Interviewer: A tyrosine on a target loop, wedged against both a strand and a helix of the binder, is the landmark of this site. The target is a bacterial putative translation initiation inhibitor of the yjgF family: MGQGNYLYIAGQIGWDKDARIVSPDFATQFLQALDNVIAVVREAGGATEHIVKLLIFVTDLDAYRAATVAIGEGWRGRFGKYYPAMSLVKVAGLLEPGALVEIEGVAILP

The starting design is a 74-residue minibinder: DEEGEFIARYEFYEDGVLYAQADVYSDPRYAEVYFFDEENGEPLFEMIIFFFDPDDEEDREALRQSVERTYEFR

The two are predicted to dock like this:
């Protein structure tokens, strides 16, 4: 990996600041989890372009495929045409009841 | 109801070895990216490139960069 100030972002799920899952809707949880990752980066002094890797855990791949338009619109609003290194993996379940997606990441801060 | 029709495929090689492919679908337009397991050659789903237009140079460059970045992290 290159040099710089590395930030390792622990897994974020689609919940609000009160630790409540924001919606049963997959796309809504995905974008909230993504925003929680971005918020961690911003608190550390970075921005979305400094996110270099996302690892995405979902419980239902069909839900992810079905949400392409909604997630795509939200993605474009946050990243434009930028895509960090990415992997998405199906898992049997997530720790928090009701969570459908968890996103962890790596950023290289300016 | 023939939405999601396959319309194109991109193949990514390093030293003559296929390591990834992207399958492009219409309605909605997107690409699914797979990487191949080095031991058994099986495709592993990695990500979706949203709203991908194979005729758009910026979209093709974004796809290439995303695949290369992902490969470098593996």

How do they meet?

Designer: The binder's fourth strand makes a backbone hydrogen bond with target L88 and runs past a target helix to that tyrosine, Y83. The binder's helix covers the stretch from target K81 to M86. These structures and every binding effect, however believable, are computed rather than measured.

Interviewer: The first mutant has P28→L and F73→I. In the binder, loop residue P28 touches target V69, and helix residue F73 lies against target M1, V52, K53 and A85. What happens?

Designer: It scores below the starting design, which remains the incumbent, the basis for the next mutant. No reliable bound arrangement emerges. Losing either proline's rigidity or phenylalanine's reach could be responsible.

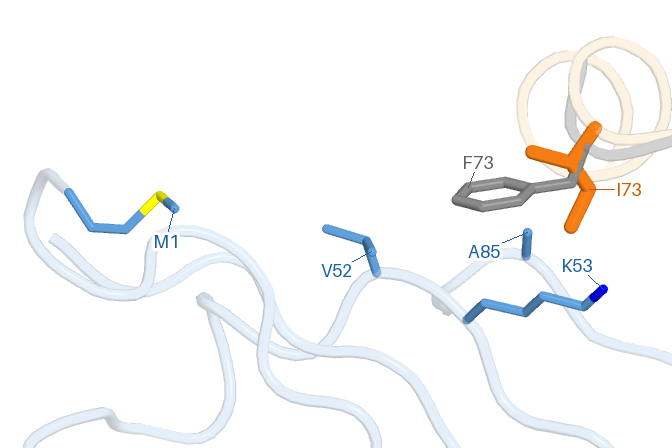
F73→I near target M1, V52, K53 and A85, with the old side chain gray, the new one orange and target residues blue. Here and below, any dashes link polar atoms that lie close in one sampled model; the text goes by what most predictions agree on, which may be fewer bonds.

Interviewer: What about E58→D, in the binder helix, where the glutamate forms a salt bridge with target K81?

Designer: Predicted binding is about level, so the incumbent stays. The shorter aspartate hardly reaches K81, but binder D56 and D59 also pair with that lysine in the incumbent, perhaps making this bridge dispensable.

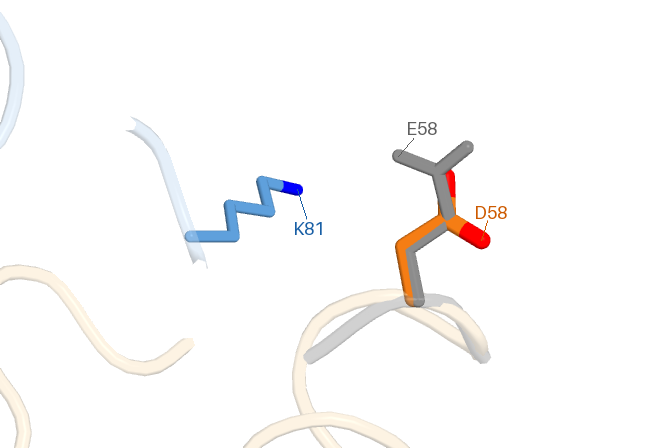
E58→D beside target K81.

Interviewer: Next come E46→R and R69→Q. On the fourth strand, E46 hydrogen-bonds to target S87 and the L88 backbone. On the helix, R69 contacts target Y82, P84 and A85 and bonds to the Y83 backbone.

Designer: That is a predicted loss, with no dependable placement of the binder. Reversing one charge and shortening a well-connected side chain could each hurt.

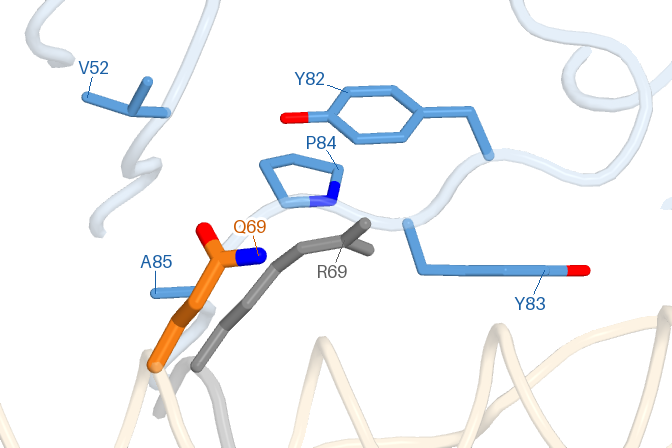
R69→Q with target Y82, Y83, P84 and A85.

Interviewer: And M47→Y alone? That fourth-strand methionine rests on target M86.

Designer: It is predicted to boost binding, and this mutant becomes the incumbent. Y47 still meets M86. Its broad, rigid ring may cover the methionine better, and tyrosine suits a strand.

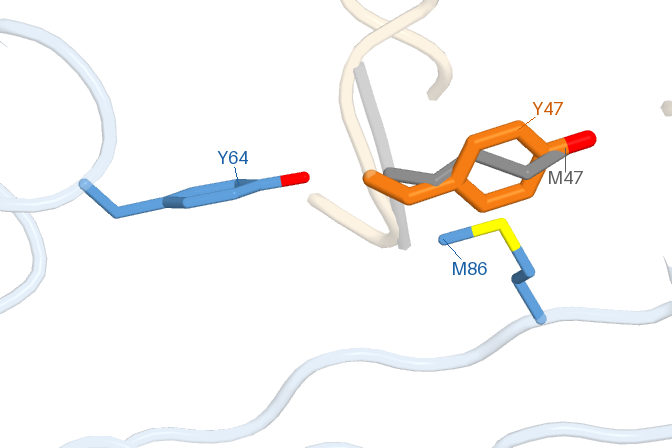
M47→Y with target Y64 and M86.

Interviewer: Suppose E3→Y is combined with E58→D. E3, in a binder loop, has no stable target contact, while E58 bridges to target K81.

Designer: The prediction hardly moves, and neither is kept. Y3 grazes target R65 and D58 leans on K81, apparently too little to shift the balance.

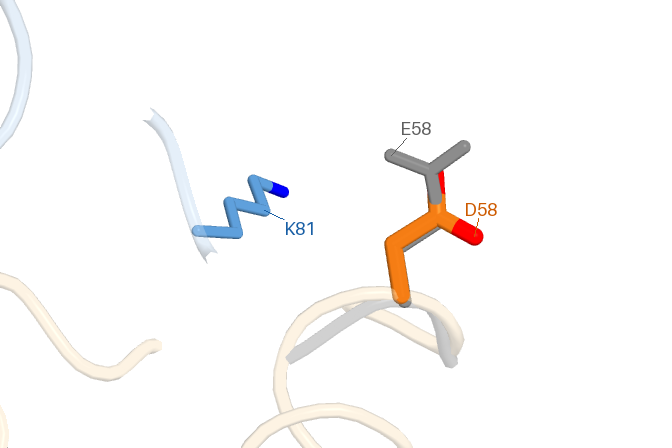
E58→D next to target K81.

Interviewer: How do F45→G and F50→M fare? Both are on the fourth strand, F45 against target L61 and Y64, and F50 among target T68, I71, G72, W75 and Y83.

Designer: They score below the incumbent. G45 only skims target S87, L88 and V89, while M50 reaches T68, V69 and G72 but not W75 or Y83. Binder P28 and Y30 also lose their hold on the target helix. Reduced aromatic packing is a likely cause, though the blame can't be divided.

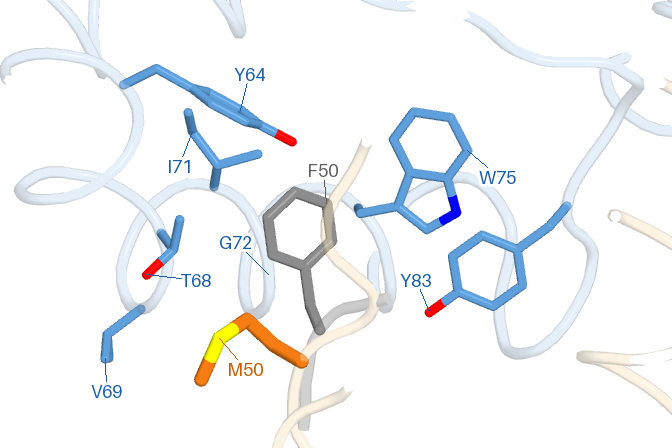
F50→M among target T68, V69, I71, G72, W75 and Y83.

Interviewer: Take Y47→V with Q65→E. Y47 lies on target M86, and binder Q65, in the helix, has no lasting partner on the target.

Designer: The predicted loss is large, and the binder finds no convincing position. Valine favors strands but may be too small to cover M86. The added negative charge could contribute too.

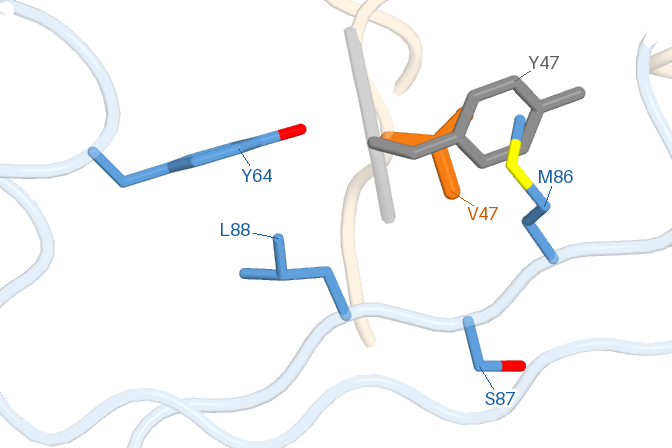
Y47→V with target Y64, M86, S87 and L88.

Interviewer: What of D59→T and F73→I, both in the binder helix? D59 pairs with target K81, and F73 sits against target M1, V52, K53 and A85.

Designer: Together they are predicted to diminish binding. The binder docks differently, with T59 making no stable contact and I73 just brushing target M1 and G2. Both mutants carrying I73 so far fall behind, which suggests the ring matters without isolating it.

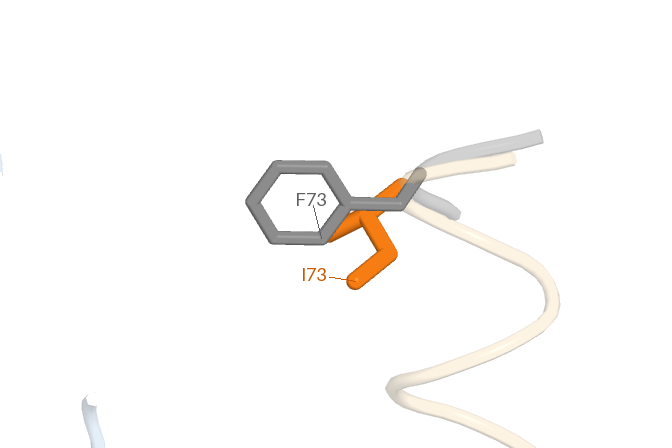
F73→I, with the old binder overlaid on the new pose and no target residue near enough to draw.

Interviewer: Now I49→Y and F51→Y. Strand residue I49 touches target Y83, and F51, in the following loop, lies across target V69, G72, E73 and R76.

Designer: This mutant scores far below the incumbent and yields no trustworthy complex. A ring at 49 might crowd Y83, or the hydroxyl at 51 might fit poorly, but there are no contacts to judge by.

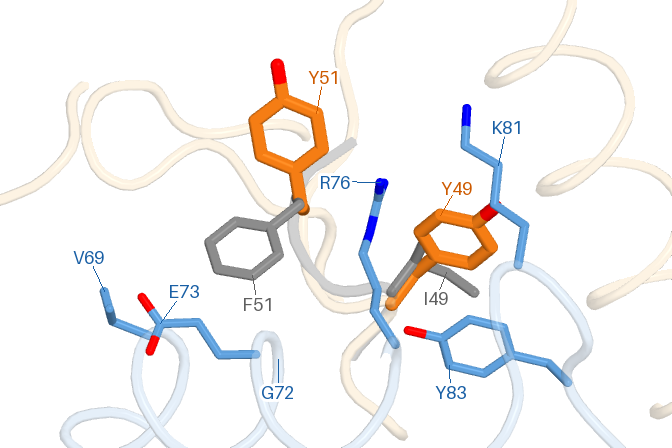
I49→Y and F51→Y with target V69, G72, E73, R76 and Y83.

Interviewer: And F45→Y with I49→E? F45 contacts target L61 and Y64, and I49 contacts target Y83.

Designer: It is a predicted draw, so the incumbent holds. Y45 moves to target S87, and E49 still lies against Y83. Binder E46 trades its S87 hydrogen bond for a salt bridge with target R65. These exchanges may roughly cancel.

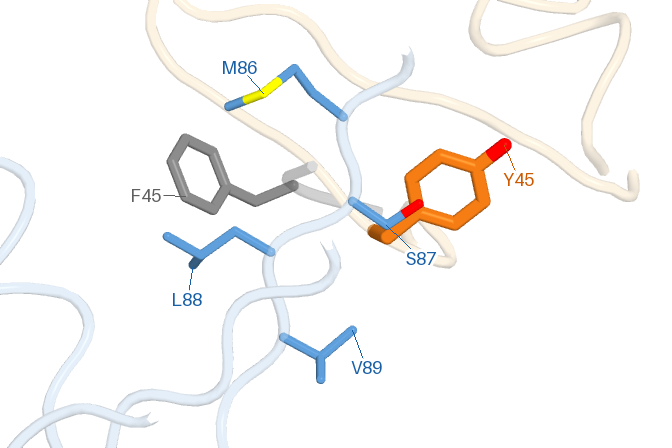
F45→Y near target M86, S87, L88 and V89, with the old binder overlaid on the new pose.

Interviewer: Another mutant combines F51→E and E58→D. F51 covers target V69, G72, E73 and R76, and E58 pairs with target K81.

Designer: That brings a predicted gain, and both substitutions enter the incumbent. E51 forms a salt bridge with R76, while D58 only grazes K81. Binder F45 shifts from target L61 and Y64 to S87, and E46 bridges to target R65. Since E58→D made little difference earlier, the charge pairing at 51 is the likelier cause.

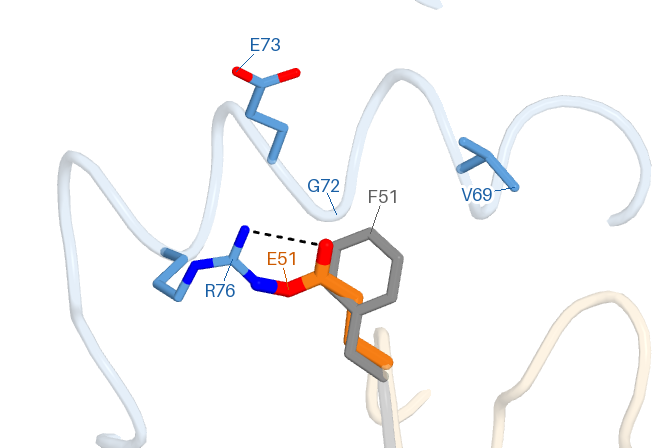
F51→E with target V69, G72, E73 and R76.

Interviewer: What do F12→W and E14→D do? Both sit on the binder's first strand, without steady contact with the target.

Designer: Predicted binding is essentially unchanged, and they are dropped. The new residues don't engage the target either, presumably why these conservative swaps matter little.

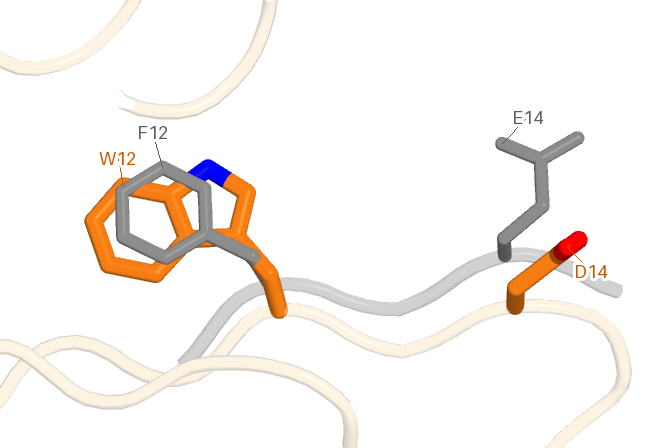
F12→W and E14→D, with no target residue close enough to show.

Interviewer: Consider E3→Y and Q21→R. Neither E3 in the opening loop nor Q21 on the second strand touches the target consistently.

Designer: The pair scores above the incumbent and replaces it. Y3 now rests on target R65, a reasonable partner for an aromatic ring, although binder D1 comes near the like-charged target D62. R21 makes no stable contact. E3→Y was part of an earlier draw, so the contacts don't fully explain this, and neither substitution gets sole credit.

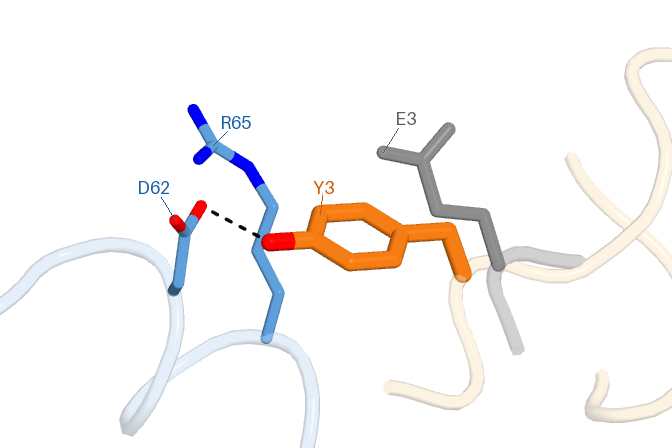
E3→Y beside target D62 and R65.

Interviewer: Then F45→I with R69→K? F45 now sits on target S87, while R69 contacts target Y82 and A85 and bonds to the Y83 backbone.

Designer: They are predicted to diminish binding sharply. K69 keeps the backbone bond and hydrogen-bonds to Y82, but I45 merely brushes target R65. Binder E46 loses its bridge to R65, and E32 its packing there. The branched isoleucine may unsettle that region, though lysine may also be an imperfect stand-in for arginine.

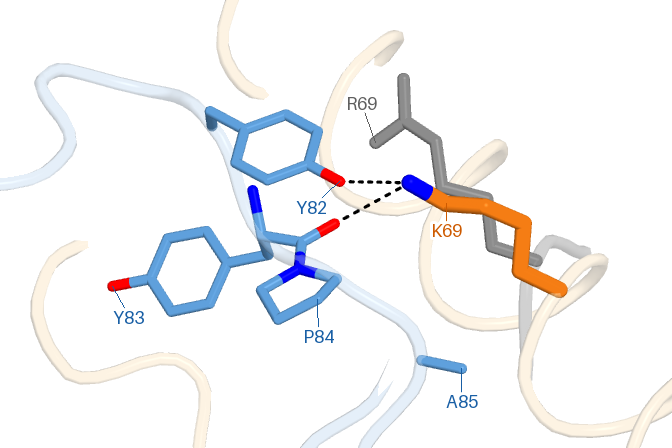
R69→K with target Y82, Y83, P84 and A85.

Interviewer: What about Y47→P by itself, at the strand position lying on target M86?

Designer: A large predicted loss follows. P47 leaves M86 and only skims target Y64, R65 and L88, while binder Y3 and E32 stop packing against R65. Proline lacks a backbone NH and bends strands, so it probably distorts the pairing edge as well as removing the ring.

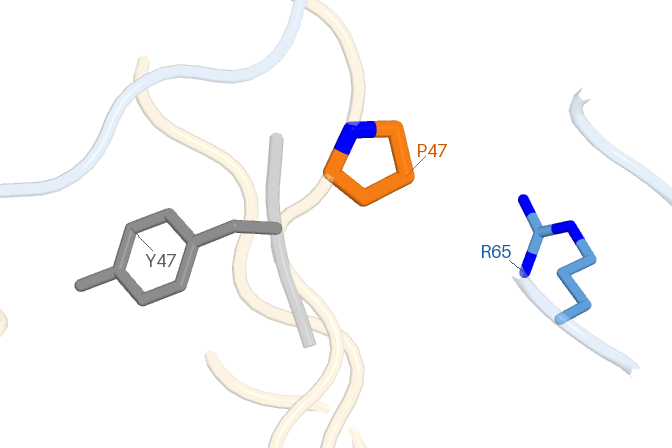
Y47→P near target R65, with the old binder overlaid on the new pose.

Interviewer: Next are I49→M and E51→A. I49 touches target Y83, and E51 has the salt bridge to target R76.

Designer: The mutant scores far below the incumbent. M49 still meets Y83, but A51 scarcely reaches target G72 and R76. Binder F50 loses its packing against Y83, and E46 its bridge to target R65. Removing the charge at 51 is the natural suspect, though methionine may share the blame.

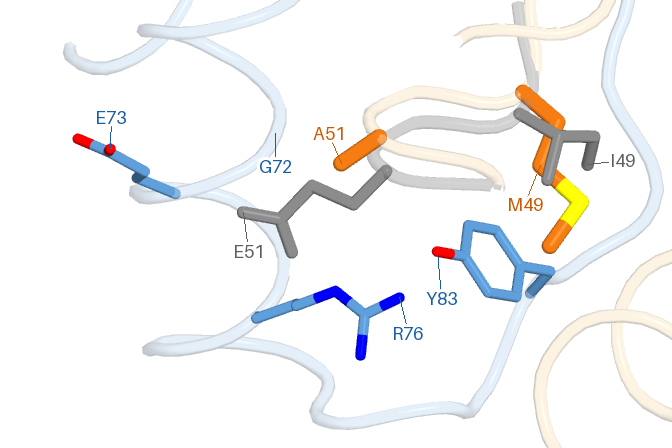
I49→M and E51→A with target G72, E73, R76 and Y83.

Interviewer: And F45→G with F50→Y? F45 rests on target S87. F50 nestles among target T68, I71, G72, W75 and Y83, and its backbone bonds to Y83.

Designer: The result is a steep predicted loss. Y50 retains those contacts, whereas G45 only grazes target S87, L88 and V89. Glycine may loosen the strand, which fits the earlier mutant containing it, but burying a hydroxyl at 50 could also be costly.

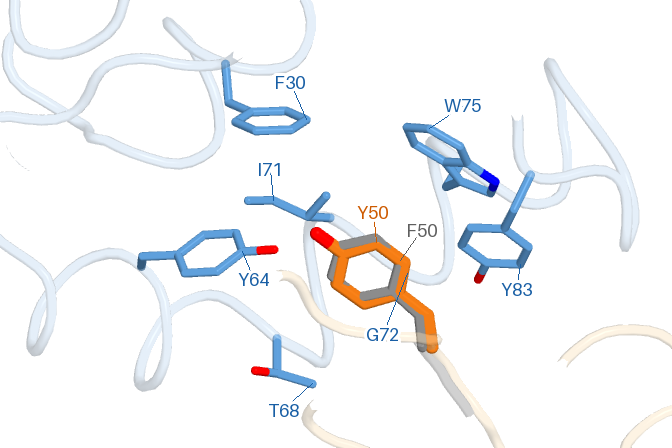
F50→Y among target F30, Y64, T68, I71, G72, W75 and Y83.

Interviewer: Which design comes out best overall?

Designer: The one carrying E3→Y, Q21→R, M47→Y, F51→E and E58→D. It scores far above the start, with a confidently predicted interface: DEYGEFIARYEFYEDGVLYARADVYSDPRYAEVYFFDEENGEPLFEYIIFEFDPDDEDDREALRQSVERTYEFR

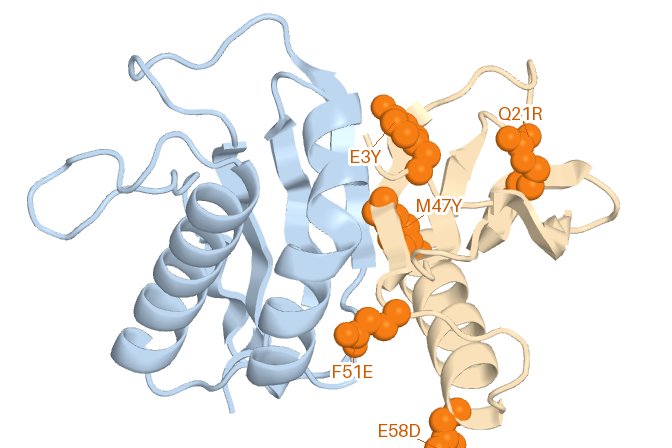
The final complex, with the target pale blue, the binder pale orange and side chains that differ from the start as orange spheres.

Interviewer: So what does this target want from a binder?

Designer: The predictions favor an intact fourth strand, with E46 pairing with the target L88 backbone, tyrosine at 47 over target M86, and phenylalanine at 50 beside target W75 and Y83. They favor acidic partners for the target's basic residues: E51 for R76, E32 and E46 for R65, and D56 and D59 for K81. On the binder helix, they favor keeping R69 along the Y83 loop and F73 against target V52 and A85. Y3 and R21 are supported as a pair.

Binder position 58 accepts either acid, and tyrosine at 45 with glutamate at 49 is tolerated. The clearest thing to avoid is proline at 47. The predictions also lean against valine there, glycine or isoleucine at 45, alanine at 51, tyrosines at both 49 and 51, and replacing F50, R69 or F73, though these warnings all come from paired substitutions.